Q: An arginine ends the target's chain, just past a helix rich in valine and isoleucine. The target is a Copia-like polyprotein/retrotransposon from Ceratobasidium sp. AG-Ba: MSNTGGTTGGTTAPNPNSSPLTTTAVLPSSSGSIRIPPLRGSENWRIWRVRMEDLLGELELMEYVDGMKAKPSTGASSLADWQKSDRKARGIIRRCVDDTVMTNILACETSSDVWTQLKQLYKVADIVAIIELR

The starting design is a 67-residue minibinder: DSILLRIPKVIGKLIKKKNYSLAFELYKYASKRFKKMKHFKDKKEAKIIYNELKRFRNFFKKLFKSQ

A model of the two together, with the target as the first chain:
């Protein structure tokens, strides 16, 4: 794995309960694994969102996350595959958020529910950035 | 934090464009967030933010009073 393999394991391991230098969100990618710093809040939302969207897009999971691929009806032959992909997308997002952010998404059952909740939580950060560009 | 340092300039831009509704929403958000902050790294930053928010509060008081 490109950035977390045996080389990283040969050095001082990060303490998971300590400082922000903990980059423990090692996530699957199409070419192995990738590191994305966990979402902590408004301060890193915009960079985190871009990195997460890029990863989910690479894995062909973004369509579950943005709601473009709706959940099939109960009994449809495609339901089980949909649920598998949605659980993978939700798991990736949830592994890449800080505990304080996690408390806001615990009740979300689908990846699109998680994504919608996160966008609502940080919508002011997005608005501010958009206006600054103008 | 960084969003509180950035919001006053954004509010100012919106007031210039006469988008008072969105400007007031951002002002309310910034005021609420500022009151909830338990810790500032820099007391100078806190004073700057406070003064900007106070200036906007006075602006909105006058704006809504003139109706």
């Amino acid at each position: 794995m490109s950035n977390t393999g045996g080389t990283t394991g040969g050095t001082t391991a990060p303490n998971p309960n300590s400082s922000p230098l903990t980059t423990t969100a090692v996530l699957p990618s199409s070419s192995g694994s990738i590191r994305i710093p966990p979402l902590r809040g408004s301060e890193n939302w915009r960079i985190w969102r871009v990195r997460m969207e890029d990863l989910l897009g690479e894995l062909e999971l973004m369509e579950y996350v943005d709601g473009m691929k709706a959940k099939p009806s109960t009994g449809a032959s495609s339901l089980a595959d949909w649920q598998k992909s949605d659980r993978k997308a939700r798991g990736i997002i949830r592994r890449c958020v800080d505990d304080t952010v996690m408390t806001n998404i615990l009740a979300c059952e689908t990846s699109s529910d998680v994504w919608t909740q996160l966008k609502q939580l940080y919508k002011v950060a997005d608005i501010v950035a958009i206006i600054e560009l103008r | 934090d960084s969003i509180l340092l950035r919001i006053p300039k954004v509010i100012g831009k919106l007031i210039k464009k006469k988008n008072y509704s969105l400007a007031f929403e951002l002002y309310k958000y910034a005021s609420k967030r500022f009151k909830k902050m338990k810790h500032f790294k820099d007391k100078k930053e806190a004073k700057i933010i406070y003064n900007e928010l106070k200036r906007f509060r006075n602006f909105f008081k006058k704006l809504f009073k003139s109706q």

How do they meet?

A: Binder helix 1 lays I3, I7, V10 and L14 along target V124, A125, V128 and I131, while its R6 and K13 reach toward target E132 and R134. From helix 2, L26 and Y29 cover target V124, and L26 also meets I127. All structures and outcomes here are computed predictions, not measurements. Each mutant is compared with the baseline, the best design so far.

Q: Would R6P/Y29L/R33E be predicted to bind more weakly than the start, or more strongly?

A: Far more weakly, most likely. No reliable pose emerges. Proline cannot keep R6's salt bridge to target E132 and may distort helix 1, but the helix 2 mutations, near target V124 and S42, could share the blame.

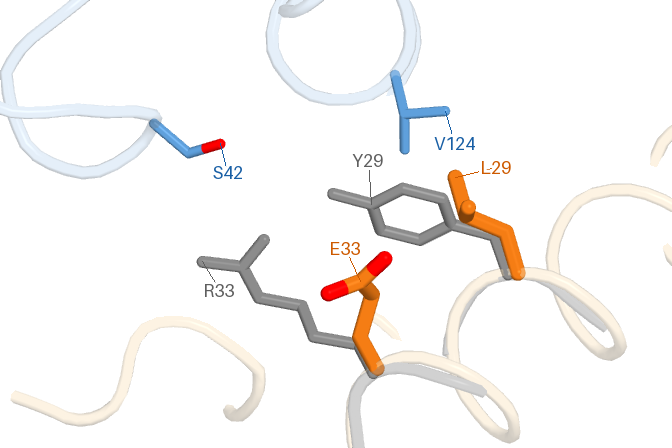
Y29L and R33E near target S42 and V124, with old side chains gray, new ones orange and target residues blue. Here and below, any dashes link polar atoms that lie close in one sampled model; the description keeps to bonds found in a majority of the models.

Q: How does binding shift, if at all, with R6K?

A: It is predicted to shift downward, and the pose becomes uncertain. Arginine lies against target V128 and pairs with E132. Lysine keeps the charge, so arginine's reach or flat, forked tip probably matters too.

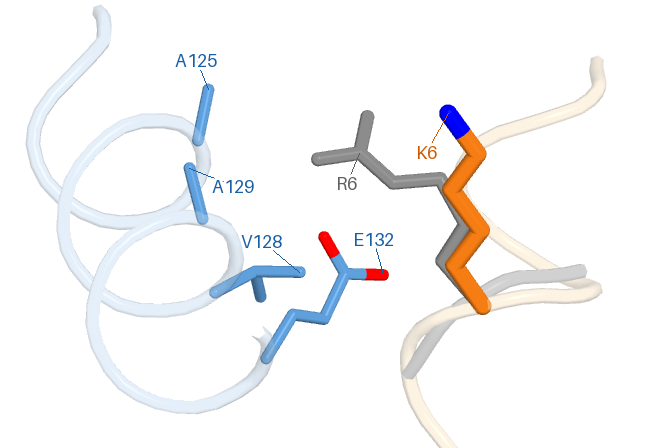
R6K near target V128 and E132.

Q: If we make L14Y, do we lose affinity?

A: Yes, predicted affinity falls. Leucine rests on target I131, whereas the mutant cannot be placed reliably. A longer ring with a polar tip may fit that nonpolar spot poorly.

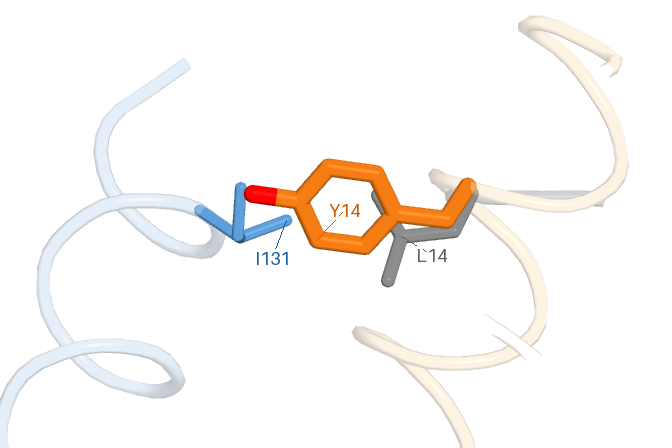
L14Y near target I131.

Q: Any binding penalty from Y29M?

A: Yes, a large predicted penalty. Tyrosine covers target V124, and with methionine no dependable pose appears. A flexible chain may support that contact less well than a ring.

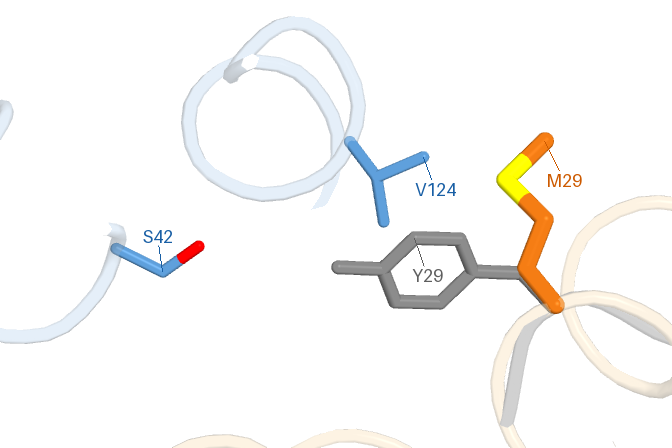
Y29M near target S42 and V124.

Q: Does K17E weaken the interaction?

A: No, the modelled interaction tightens. On helix 1, lysine only grazes target R134, a like charge, while glutamate forms a salt bridge with it, the likely source of the gain. Binder L22 also picks up target I127. This mutant becomes the baseline.

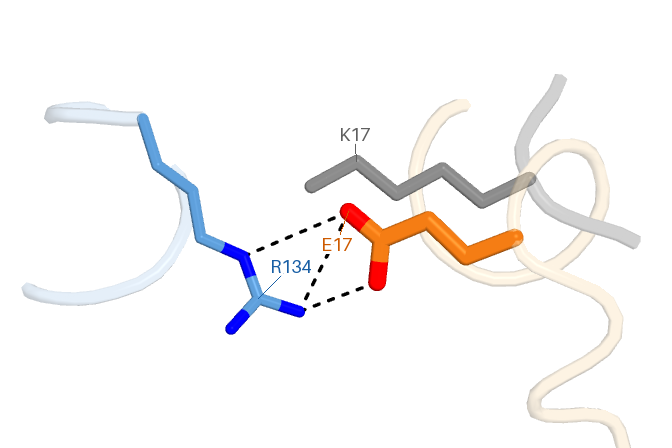
K17E near target R134.

Q: Good or bad for binding: E17F?

A: Very bad, in the prediction. Phenylalanine has no charge to pair with target R134, which may be why the pose is no longer well defined.

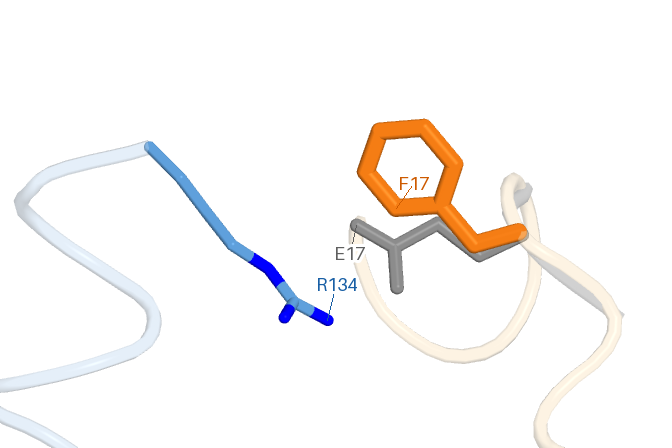
E17F near target R134.

Q: Would D1N/L26W/Y29I be expected to bind more weakly than the baseline, or more strongly?

A: Far more weakly, most likely, with no trustworthy pose. Binder D1 sits in a loop without lasting target contact, while L26 and Y29 meet target I127 and V124. Reshaping those two is the likelier cause, though no mutation is isolated.

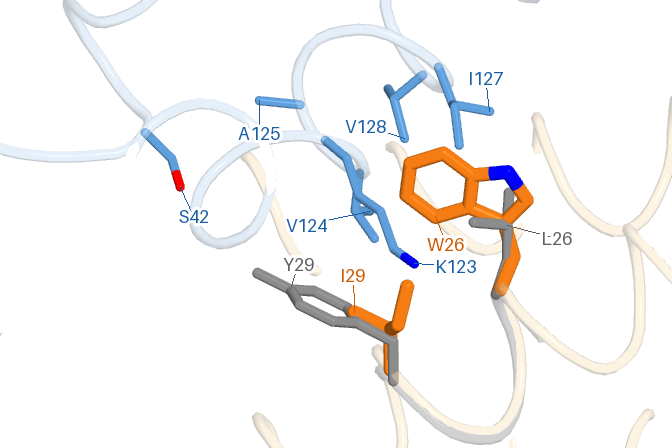
L26W and Y29I near target V124 and I127.

Q: How does binding shift, if at all, with R6Y?

A: Sharply downward, in the prediction, and the placement is uncertain. A ring might still cover target V128, but it cannot replace the salt bridge to E132.

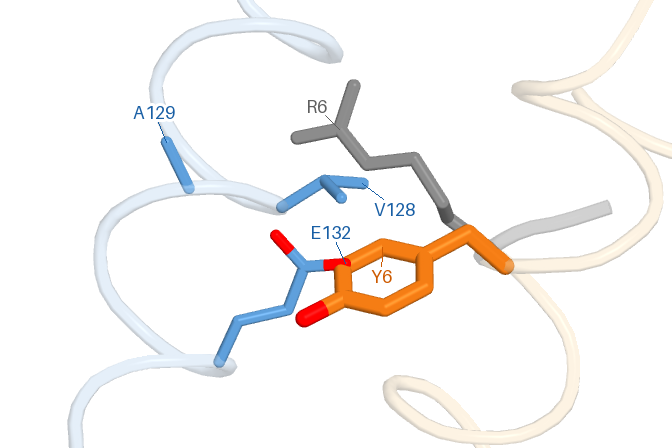
R6Y near target V128 and E132.

Q: If we make I3L, do we lose affinity?

A: No, predicted affinity is roughly kept. Leucine lets go of target V124 but holds A125 and V128, so either nonpolar shape seems acceptable. The baseline keeps I3.

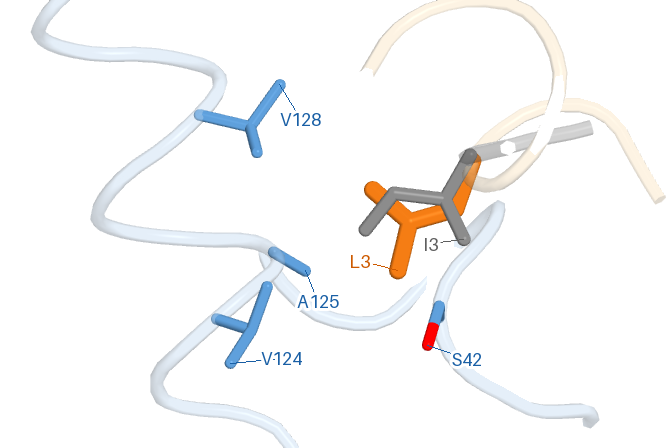
I3L near target V124, A125 and V128.

Q: Any binding penalty from R6N?

A: Yes, a heavy one is expected, and no clear pose remains. Asparagine is short and neutral, so it probably gives up both the packing against target V128 and the pairing with E132.

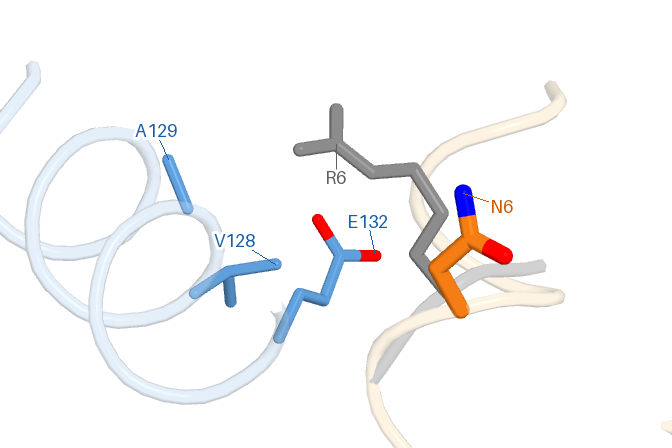
R6N near target V128 and E132.

Q: Does L22Y weaken the interaction?

A: Yes, it weakens the computed interaction. Leucine on helix 2 touches target I127. Tyrosine finds no lasting partner, and binder L26 loses I127 too, suggesting that the ring unsettles the neighbouring packing.

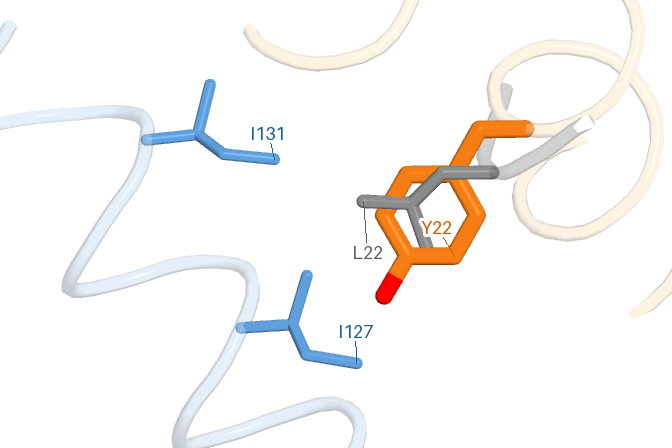
L22Y near target I127 and I131.

Q: Good or bad for binding: V10Y?

A: Very bad, by the prediction. Valine nestles against target V128 and I131, while the mutant has no convincing pose. Tyrosine is probably too large to fit between the helices.

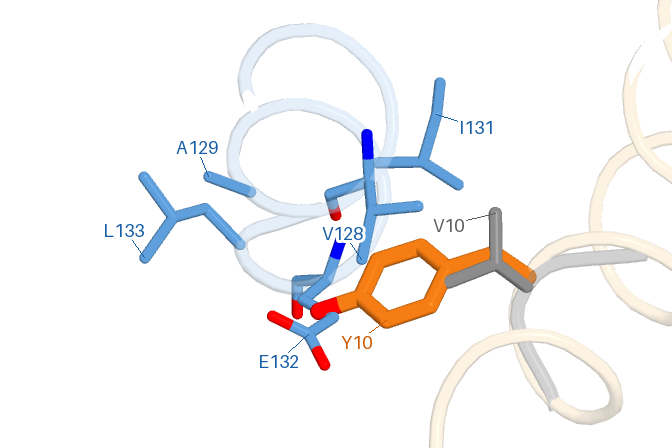
V10Y near target V128, I131 and E132.

Q: Would K13E be predicted to bind more weakly or more strongly?

A: Far more weakly, most likely. Lysine lies on target I131 and hydrogen-bonds to the backbone of E132 and R134. Glutamate keeps none of this, and the binder shifts, its I3 leaving target V124 and A125 and its R6 leaving V128. The target's exposed backbone oxygens plausibly favor a positive hydrogen-bond donor.

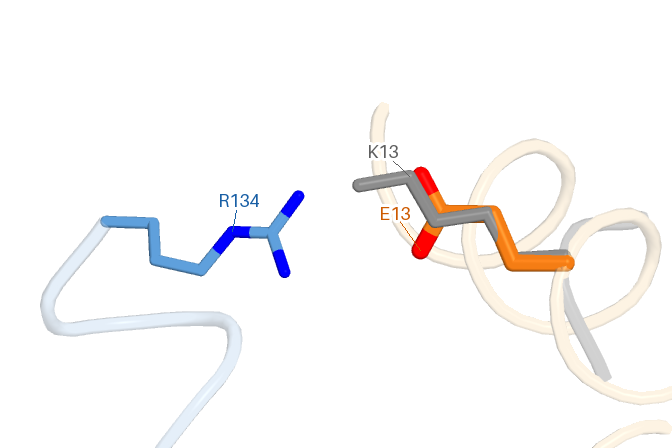
K13E near target R134.

Q: How does binding shift, if at all, with Y29M now that E17 is present?

A: Predicted binding shifts downward, though less steeply than before. Methionine still touches target V124. Binder I7 gains V124 and R33 bonds to target S42, but binder I3 loses V124 and L22 loses I127, apparently a poor trade.

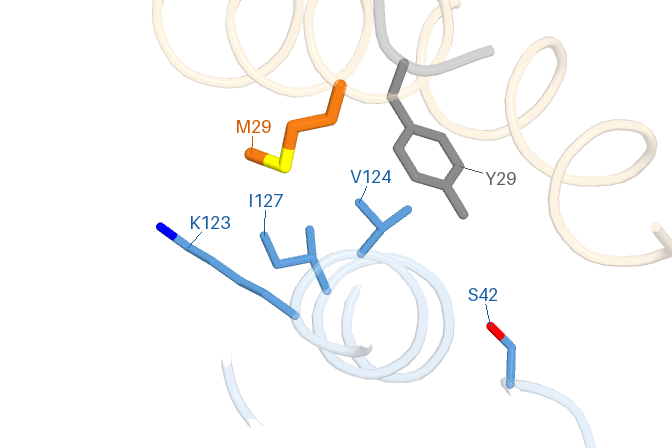
Y29M near target S42, V124 and I127.

Q: If we make V10I, do we lose affinity?

A: Yes, computed affinity falls steeply, and the pose is in doubt. Isoleucine adds just one carbon, so together with V10Y this suggests very little spare room against target V128 and I131.

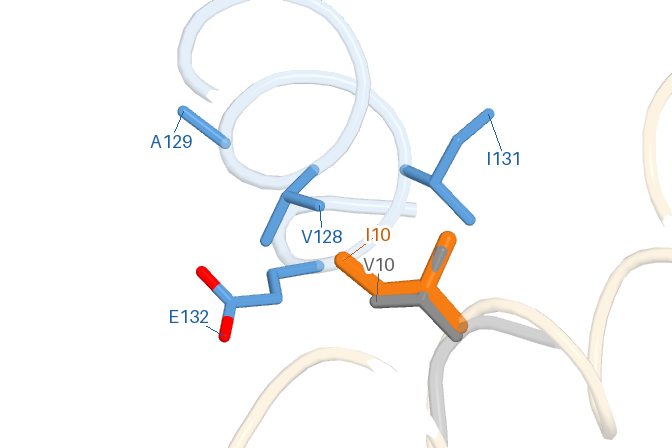
V10I near target V128 and I131.

Q: Any binding penalty from R6I?

A: Yes, a large one is predicted, with no reliable placement. Isoleucine offers nonpolar surface to target V128 but no charge to E132. Arginine seems to serve both in a way none of these replacements can.

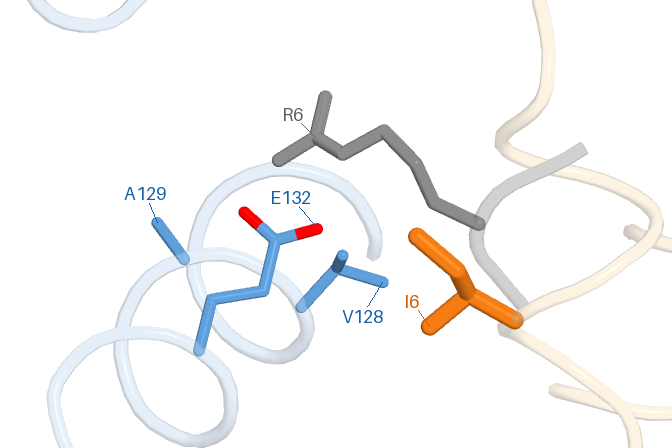
R6I near target V128 and E132.

Q: Does I3L/Y29F/K36M weaken the interaction?

A: No, the modelled interaction tightens greatly, making this the baseline. F29 reaches target Q120 and L121 as well as V124, and binder R33 gains a hydrogen bond to target N104. L3 keeps only target V128, and position 36 on helix 2 has no lasting contact before or after. The ring's broader packing is a plausible cause, but the credit belongs to the three together.

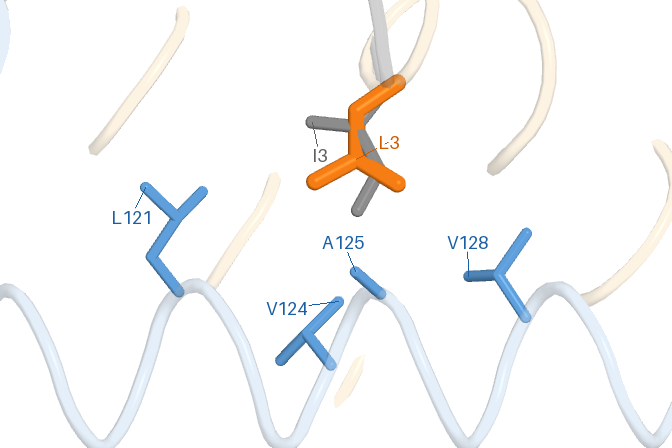
I3L near target L121, V124, A125 and V128.

Q: Good or bad for binding: I7F?

A: Bad, in the prediction. Isoleucine only brushes target V124 and V128, and phenylalanine presses on both. Despite some gains nearby, binder V10 loses V128 and L26 loses V124, so the ring may displace better-fitting neighbours.

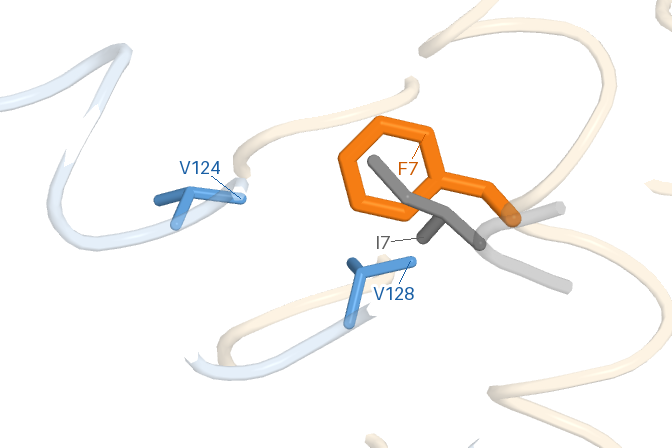
I7F near target V124 and V128.

Q: Would L3I/E17N/F29Y be expected to bind more weakly than the baseline, or more strongly?

A: Far more weakly, most likely. N17 loses the salt bridge to target R134, while I3 adds target A125 and Y29 keeps Q120, L121 and V124. The missing bridge is the visible suspect, but the two reversions may also contribute.

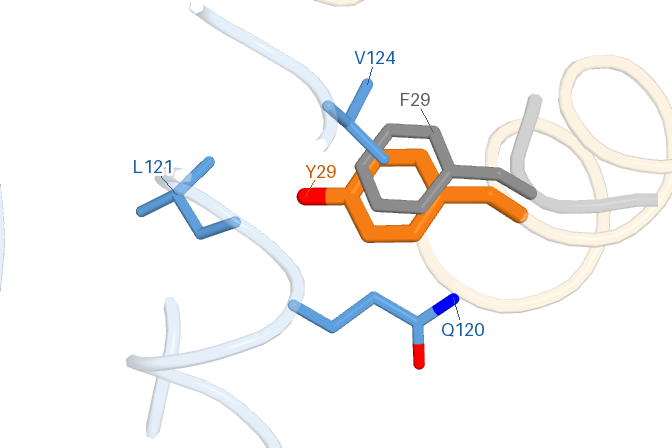
F29Y near target Q120, L121 and V124.

Q: Which design is best overall?

A: The one carrying I3L/K17E/Y29F/K36M. It is predicted to bind far better than the start, with a confidently modelled interface: DSLLLRIPKVIGKLIKEKNYSLAFELYKFASKRFKMMKHFKDKKEAKIIYNELKRFRNFFKKLFKSQ

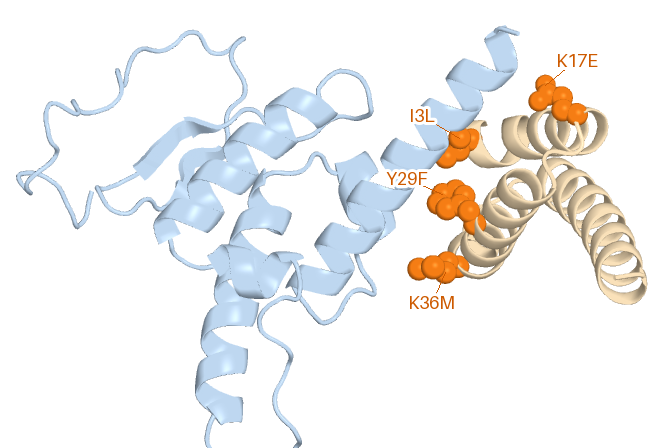
The whole final complex, with the target pale blue, the binder pale orange and the side chains of I3L/K17E/Y29F/K36M as orange spheres.

Q: So what does this target want from a binder?

A: The predictions favor closely fitted nonpolar side chains along the target's last helix. That means leucine or isoleucine at binder position 3 against target V128, a small valine at 10 against V128 and I131, and leucines at 14, 22 and 26 covering I131, I127 and V124. Position 29 does best with an aromatic ring, phenylalanine in the best design, against target Q120, L121 and V124.

Around that core, they favor matched polar partners: arginine at 6 for target E132, lysine at 13 for the backbone at the chain's end, and glutamate at 17 for target R134. They argue against extra bulk at 7, 10, 14 or 22, methionine at 29, a negative charge at 13, losing the one at 17, and replacing binder R6, even with lysine.